# Minibinder mutations against a halobacterial ArsC family transcriptional regulator

The target was an ArsC family transcriptional regulator from Halobacteria.

Target sequence: MTDTPLKFGFVCVQNAGRSQMSTAFAKRERTRRGLEDEVEILTGGTDPADEVHPEVVEAMQELGIDLSDRAPRPVSDDELNSCTVVATMGCSMLELDADIAVRDWALEDPHGQSVERVREIRDEIEKRVADLFDEYTG

Starting binder: QAQASDAGLSPRERRRRRWRRWRRRRFYQAYAELRAEYGYPFDPKKDPALYREYKRKYQAIERENRALRQLGKRLFQ

The two are predicted to dock like this:
């Protein structure tokens, strides 16, 4: 009943860059650590885009991760309030219950950026996701 | 994996999914062509005029995709 898995939420405005990369790295960390039964992953946007940004798809493909079949989606307050922790990336308008842990990652929006800048954002996200797993599961 | 999820869909739902797949393929292919025009590794910021042209073309690709998405809603809704 209340003995549920940890639930990590990754939210940005469009759900087409930062939160999609975060989700992909979180799924990889979950698999690497054998935590499929212990960690649930939620992602969405406050104003979702039509597609994952192509520059993000390309940057993640360089790591062997294919995001081209993912669809940005909206996220509700109810979904977020079910999370153990929510990482936010440029969407400071969220109103969450006071006891939900929130991490403001304050990451630059990769949309329309140079390839080099998108890679930098991707690599920072990879590190932050690994650190989040270390904090909650390590 | 995605094709396995089409079982049990109405004909309208199947057409909508085919439209979405075609539209998304077109969108990502247009971006791949745009990036090939500006080379790899891709850095349009090294030349401000080139960067502005890239942005205009990128925005045009996005506008076309949005228009096609709206058309699909009208055709299969």
């Amino acid at each position: 009943m209340t003995d549920t898995p940890l639930k990590f939420g990754f939210v940005c405005v469009q759900n087409a860059g930062r939160s999609q990369m975060s989700t992909a790295f979180a799924k990889r960390e979950r698999t690497r650590r054998g935590l499929e039964d212990e960690v649930e992953i939620l992602t969405g946007g406050t104003d979702p885009a039509d597609e994952v940004h192509p520059e993000v798809v390309e940057a993640m493909q360089e790591l062997g991760i294919d995001l081209s079949d993912r669809a940005p989606r909206p996220v509700s307050d109810d979904e977020l309030n079910s999370c153990t922790v929510v990482a936010t990336m440029g969407c400071s308008m969220l109103e969450l219950d006071a006891d939900i842990a929130v991490r403001d990652w304050a990451l630059e929006d990769p949309h329309g950026q140079s390839v080099e800048r998108v890679r930098e954002i991707r690599d920072e996200i990879e590190k932050r996701v690994a650190d989040l797993f270390d904090e909650y599961t390590g | 994996q995605a094709q396995a999820s089409d079982a049990g869909l109405s004909p309208r739902e199947r057409r909508r999914r085919r439209w979405r797949r075609w539209r998304r393929r077109r969108f990502y292919q247009a971006y791949a062509e745009l990036r090939a025009e500006y080379g790899y590794p891709f850095d349009p910021k090294k030349d401000p005029a080139l960067y502005r042209e890239y942005k205009r073309k990128y925005q045009a690709i996005e506008r076309e995709n949005r228009a096609l998405r709206q058309l699909g809603k009208r055709l299969f809704q």

However plausible they appear, the structures and binding effects described here were computed, not measured.

## Step 1: P41D + E62Y

P41D + E62Y raised predicted affinity and was carried forward. On binder helix 2, E62 had hydrogen-bonded to target H111. The tyrosine instead bonded to target H53 and lay against P54 and H111, ring-shaped residues that suit an aromatic neighbor. In the binder's loop, P41D gave up a marginal contact with target E116. The new packing probably drove the gain, though neither mutation was tested alone.

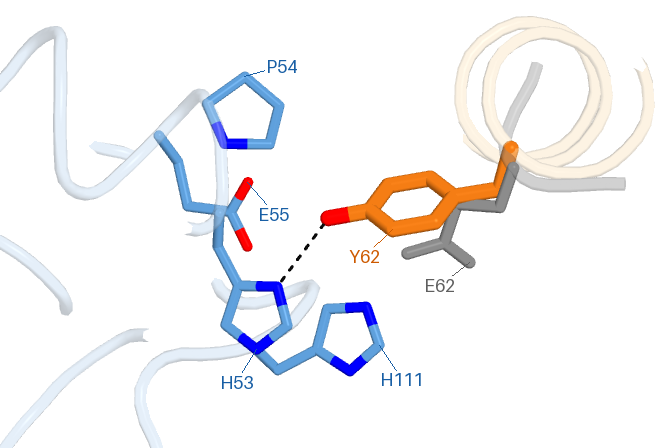
E62Y, with the old side chain gray, the new one orange, and target H53, P54, E55 and H111 blue. In every panel, a dashed line is a polar contact in that particular model; the text goes by what most predictions agree on, which may be fewer bonds.

## Step 2: Y40L + Y51F + R69S

Y40L + Y51F + R69S was superior by the score and became the parent sequence. On helix 2, Y51F exchanged a hydrogen bond to the target's S114 backbone for packing against that residue, while R69S surrendered a salt bridge to target D50. Loop position 40 only grazed target E58 before and after. The lost polar contacts seemed dispensable, but the source of the gain was unclear.

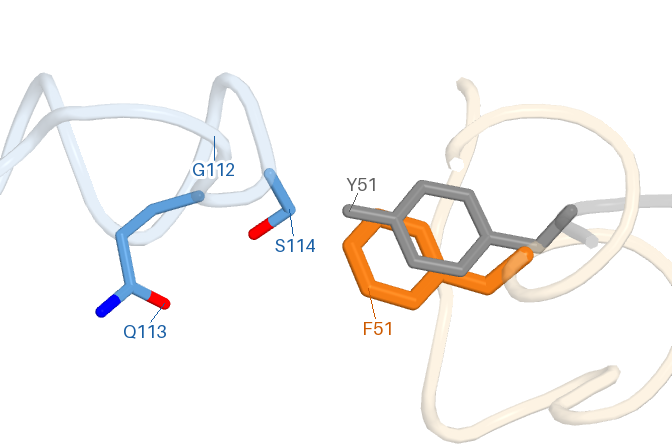
Y51F beside target G112, Q113 and S114.

## Step 3: R23L + Y28P + Y58R

Predicted affinity fell sharply with R23L + Y28P + Y58R, which was discarded. No reliable complex emerged. On helix 1, R23 had paired with target E51, and Y28 had bonded to the target's V52 backbone while resting on P54, V57 and S68. On helix 2, Y58 had hydrogen-bonded to target E55, H111 and G112. Any of these losses could have mattered, and proline may also have distorted the helix.

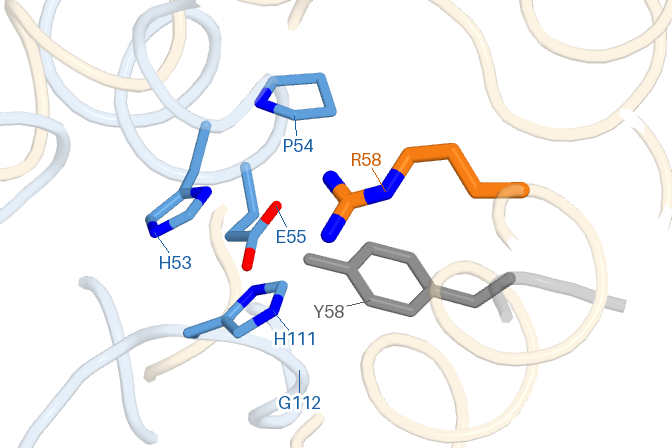
Y58R laid onto the earlier pose, near target E55, H111 and G112.

## Step 4: R23H + F27L

R23H + F27L was expected to hurt binding and was dropped. Histidine, shorter and mostly neutral, lost the salt bridge to target E51. L27, on helix 1, still met target E51 and P54, though without a broad ring face. New salt bridges to target D50 and D69 apparently did not make up for these changes and the hydrogen bonds lost elsewhere.

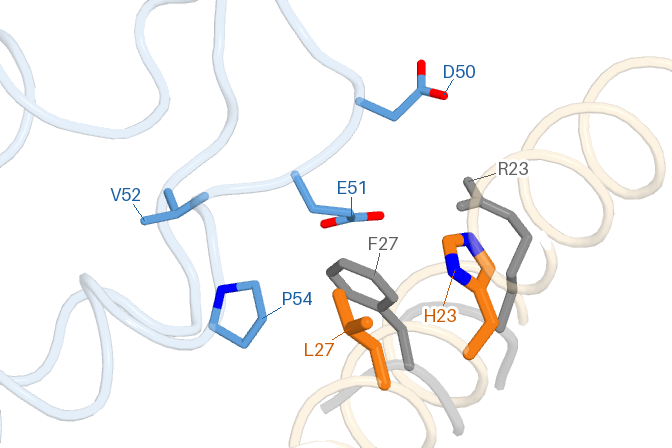
R23H and F27L with target D50, E51, V52 and P54.

## Step 5: R24N + K55N + Y58S

R24N + K55N + Y58S was far inferior by the score, so the parent sequence stood. The variant could not be placed with confidence. R24 had reached from helix 1 to the target backbone at S68 and R70, and K55, on helix 2, had rested against target G112. The shorter replacements probably could not span these gaps or fill the space left by binder Y58.

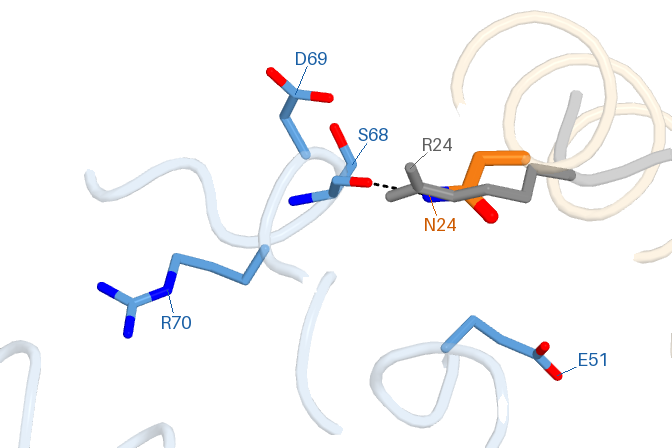
R24N with target E51, S68, D69 and R70.

## Step 6: K55R

K55R left predicted affinity about the same and was not kept. Arginine preserved the charge and hydrogen-bonded to the backbone of target G112, while binder R24 lost its bond to target R70, possibly an even trade.

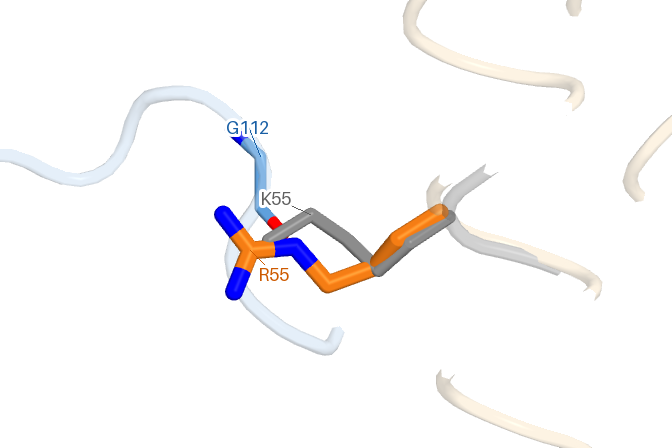
K55R beside target G112.

## Step 7: Y28F + Y58K

Y28F + Y58K was expected to hurt binding badly and was rejected. Its position on the target was uncertain. Phenylalanine lacked the hydroxyl that had bonded to target V52, and lysine replaced the ring lying against target E55, H111 and G112. Positive charge near target E55 did not rescue the pair, though the two effects could not be separated.

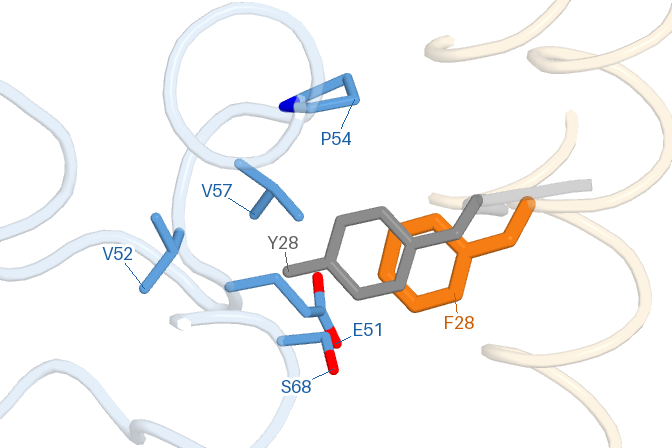
Y28F laid onto the earlier pose, near target V52, P54, V57 and S68.

## Step 8: F27Y

With F27Y alone, predicted affinity rose, giving a new parent sequence. The ring stayed against target E51 and P54, and its hydroxyl made no identified hydrogen bond to the target. Elsewhere, binder R20 and R24 gained salt bridges to target E51 and D69, respectively, while binder Y62 lost contact with target H53. The benefit may therefore have come from a small adjustment of the interface.

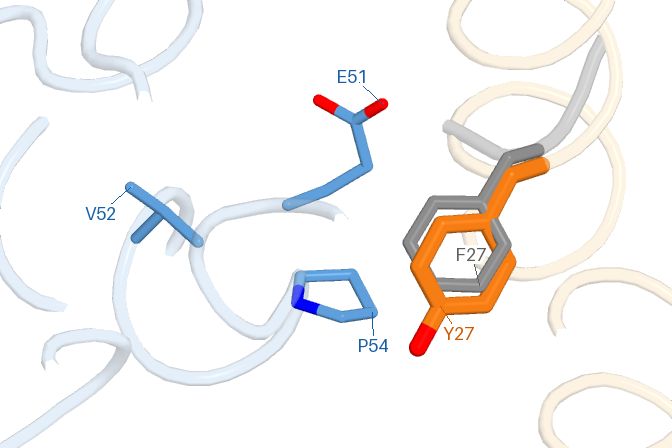
F27Y with target E51, V52 and P54.

## Step 9: Y31L + L40A

Y31L + L40A lowered predicted affinity steeply and was set aside. No dependable binding mode was found. On helix 1, Y31 had covered target P54, E55 and E58 and hydrogen-bonded to the last, which a leucine side chain cannot do. Since binder L40 had made little contact, losing the tyrosine was the likelier cause.

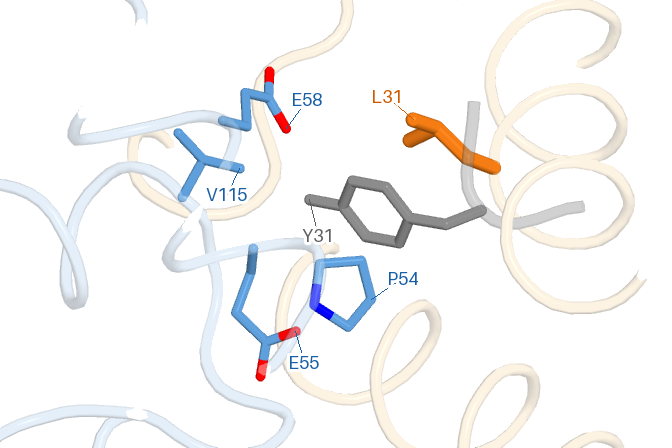
Y31L laid onto the earlier pose, with target P54, E55, E58 and V115.

## Step 10: R24M + R35V + K55E

By the score, R24M + R35V + K55E was far inferior, and it was dropped. M24 still touched target E51, and V35, on helix 1, still touched target V115, but the arginines' salt bridges to target E51, D69 and E58 disappeared. Binder position 55 stayed peripheral. Removing so much positive charge probably suited this acidic surface poorly.

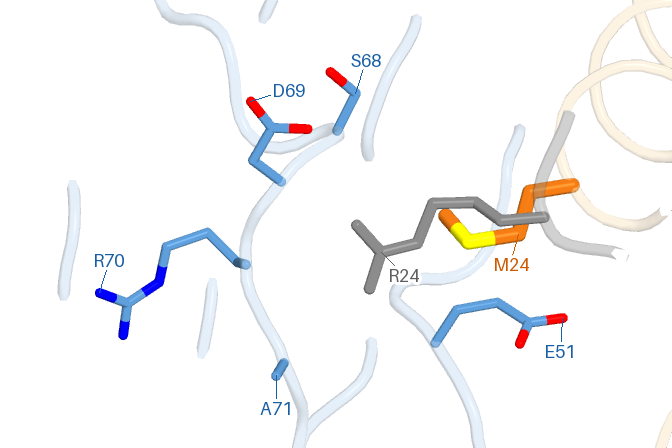
R24M with target E51, S68, D69, R70 and A71.

## Step 11: F42L + L50K

F42L + L50K made no clear difference to predicted affinity and was not adopted. Neither loop position 42 nor helix 2 position 50 engaged the target consistently, before or after.

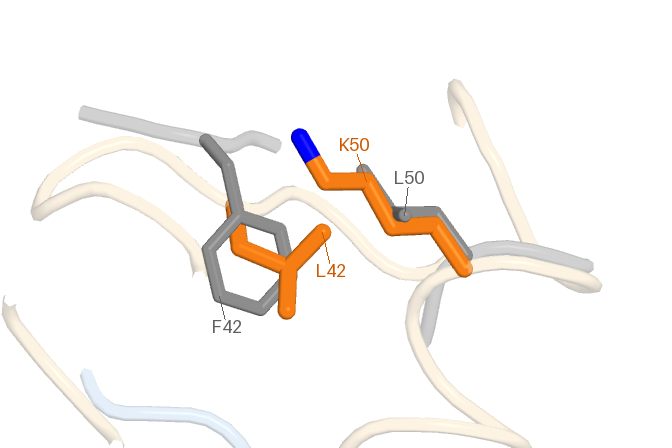
F42L and L50K, with no target residue near enough to draw.

## Step 12: R23K + Y28Q + R66K

A large fall in predicted affinity ruled out R23K + Y28Q + R66K. K23 preserved the salt bridge to target E51, and position 66, on helix 2, still only brushed target D50. Q28 touched target P54 and V57 but lost the backbone bond to V52. Because both lysine mutations were conservative, Y28Q was the main suspect.

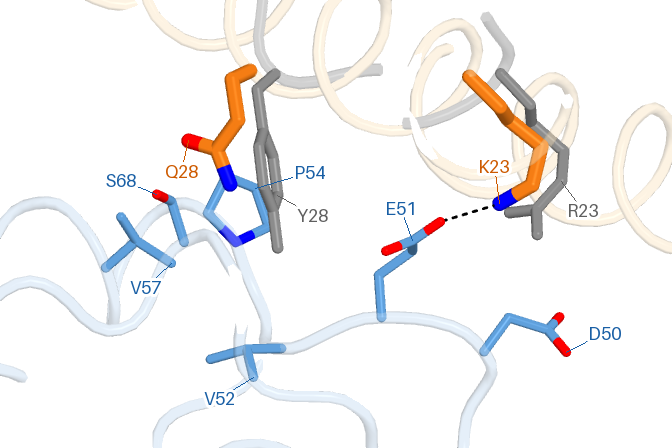
Y28Q and R23K with target E51, V52, P54 and V57.

## Step 13: F42L

On its own, F42L was roughly level with the parent sequence by the score and was left out. Neither side chain made lasting contact with the target. The salt bridge from binder R20 to target E51 vanished, as in step 11, suggesting that it was not essential.

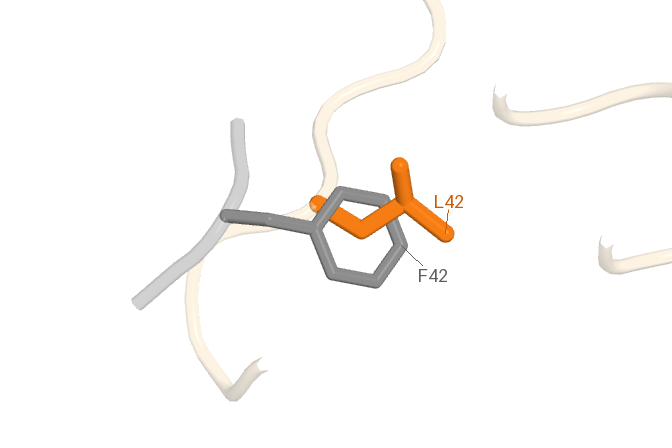
F42L, with no target residue close enough to show.

## Step 14: K55R

Retried on the parent sequence containing F27Y, K55R was expected neither to help nor to hurt and was not retained. Arginine again bonded to the backbone of target G112, a contact that seemed to add little.

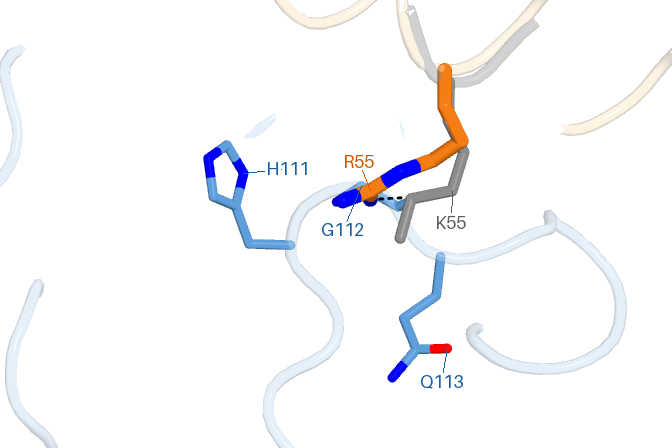
K55R with target H111, G112 and Q113.

## Step 15: Y27W + Y58R

Y27W + Y58R cut predicted affinity heavily and was rejected. The binder moved to a different pose, with W27 against target D47, P48 and P74, and R58 at target D50 and A71. The bulkier tryptophan, the loss of binder Y58's hydrogen bonds, or both may have made the original arrangement unfavorable.

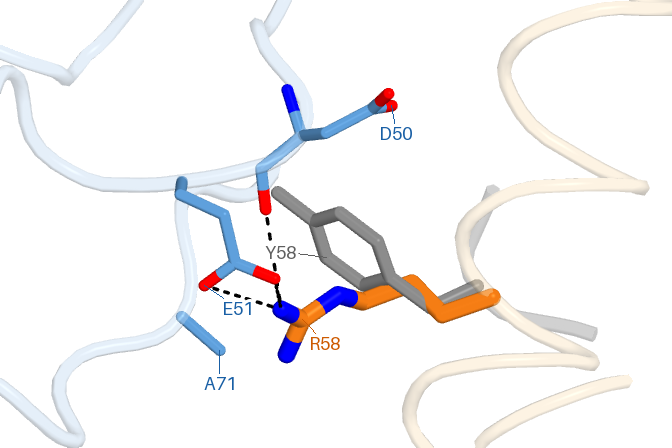
Y58R with target D50, E51 and A71, the old binder laid onto the new pose.

## Step 16: A67R

Predicted affinity held steady with A67R, and the parent sequence remained. Even a long, charged side chain found no stable target partner from this helix 2 position.

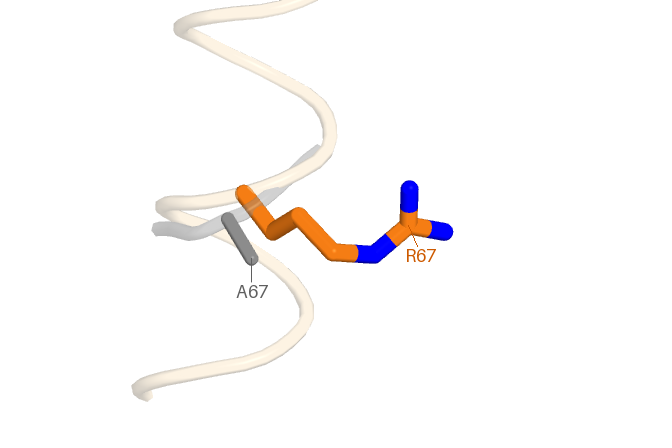
A67R, with no target residue within drawing range.

## Step 17: L50K + K55R + A67R

L50K + K55R + A67R was about neutral by the score and was not kept. Binder K50 and R67 stayed out of the interface, and R55 only skimmed target G112 and Q113. Extra positive charge without an acidic partner appeared to offer nothing.

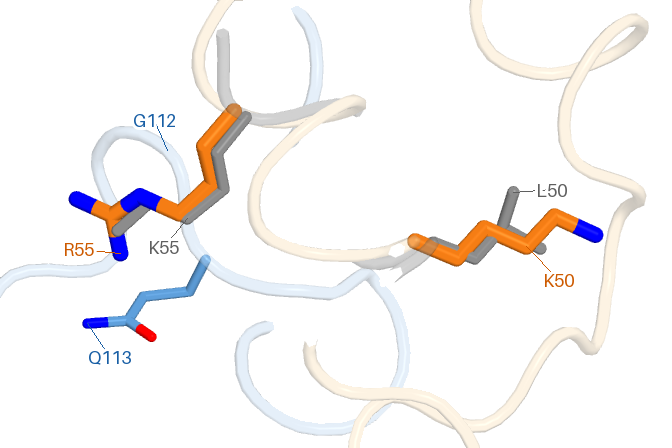
K55R and L50K with target G112 and Q113.

## Step 18: R35A + K55R + A67R

R35A + K55R + A67R left predicted affinity essentially unchanged and was not adopted. Target E58 lost both its salt bridge with binder R35 and its contacts with binder Y31. However, alanine also removed a positive charge near target R119, binder L40 settled against target E58, and binder N65 bonded to target E51, which together may have compensated. Binder R55 lay against target G112, while R67 remained unengaged.

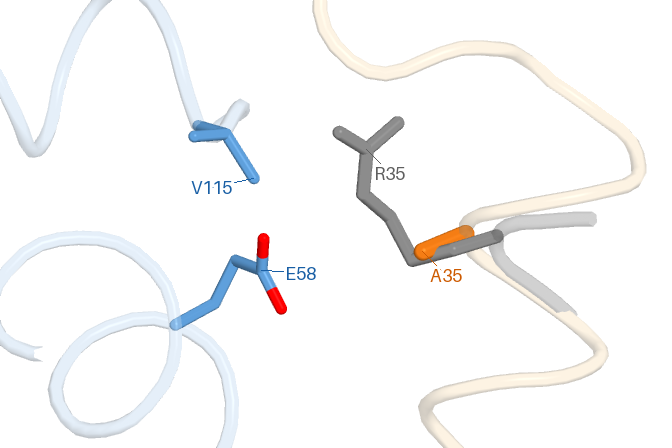
R35A with target E58 and V115.

## Step 19: R20N + Y31R + Y58I

R20N + Y31R + Y58I was expected to hurt binding severely and was discarded. It yielded no trustworthy complex. The mutations removed a helix 1 salt bridge to target E51 and both tyrosines contacting target E55. As that bridge had seemed dispensable, the missing rings and hydroxyls were the more probable cause.

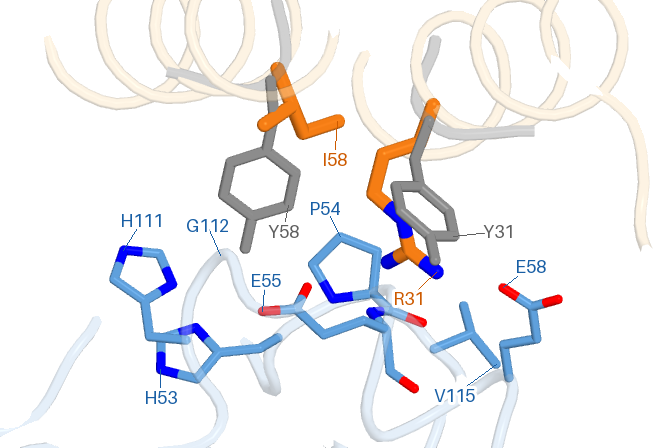
Y31R and Y58I laid onto the earlier pose, near target P54, E55, E58 and H111.

## Final design: Y40L + P41D + Y51F + E62Y + R69S + F27Y

The best design came from step 8, included the mutations of steps 1 and 2, and was far superior to the start by the score.

Final binder: QAQASDAGLSPRERRRRRWRRWRRRRYYQAYAELRAEYGLDFDPKKDPALFREYKRKYQAIYRENRALSQLGKRLFQ

Its interface was predicted with confidence. In this final model, binder Y62 hydrogen-bonded to target Q14 and rested on H111, and binder S69 bonded to target D50.

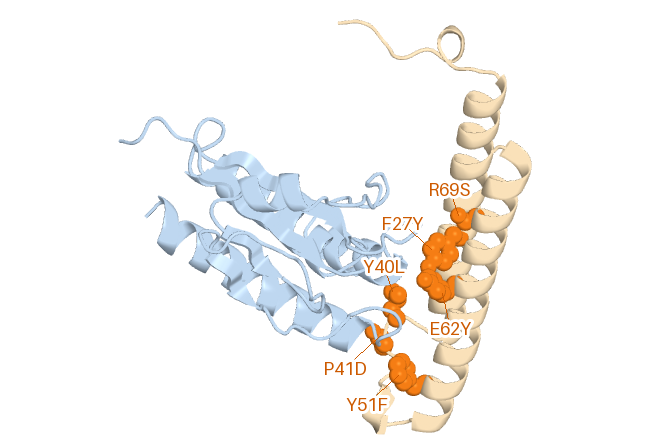
The final complex, with the target pale blue, the binder pale orange and the mutated side chains as orange spheres.

## What this target wants from a binder

The predictions favored tyrosines around target P54, E55 and H111, where one side chain could supply both packing and hydrogen bonds. Binder Y28, Y31 and Y58 appeared to carry the interface: every variant replacing one fared far worse, although always alongside other mutations. Tyrosine also beat phenylalanine at binder position 27, the only gain traced to a single mutation, while Y62 and F51 arrived in favorable combinations.

Around this core, the models favored long, basic side chains at binder positions 23 and 24, facing target E51 and D69. Binder R35 and R69 were replaceable in some combinations, and the mutations tried at binder positions 42, 50, 55 and 67 brought no predicted gain. The predictions argued against replacing the central tyrosines, putting proline in helix 1 or stripping several interface charges at once, and they gave no reason to add positive charge away from the target's acidic residues.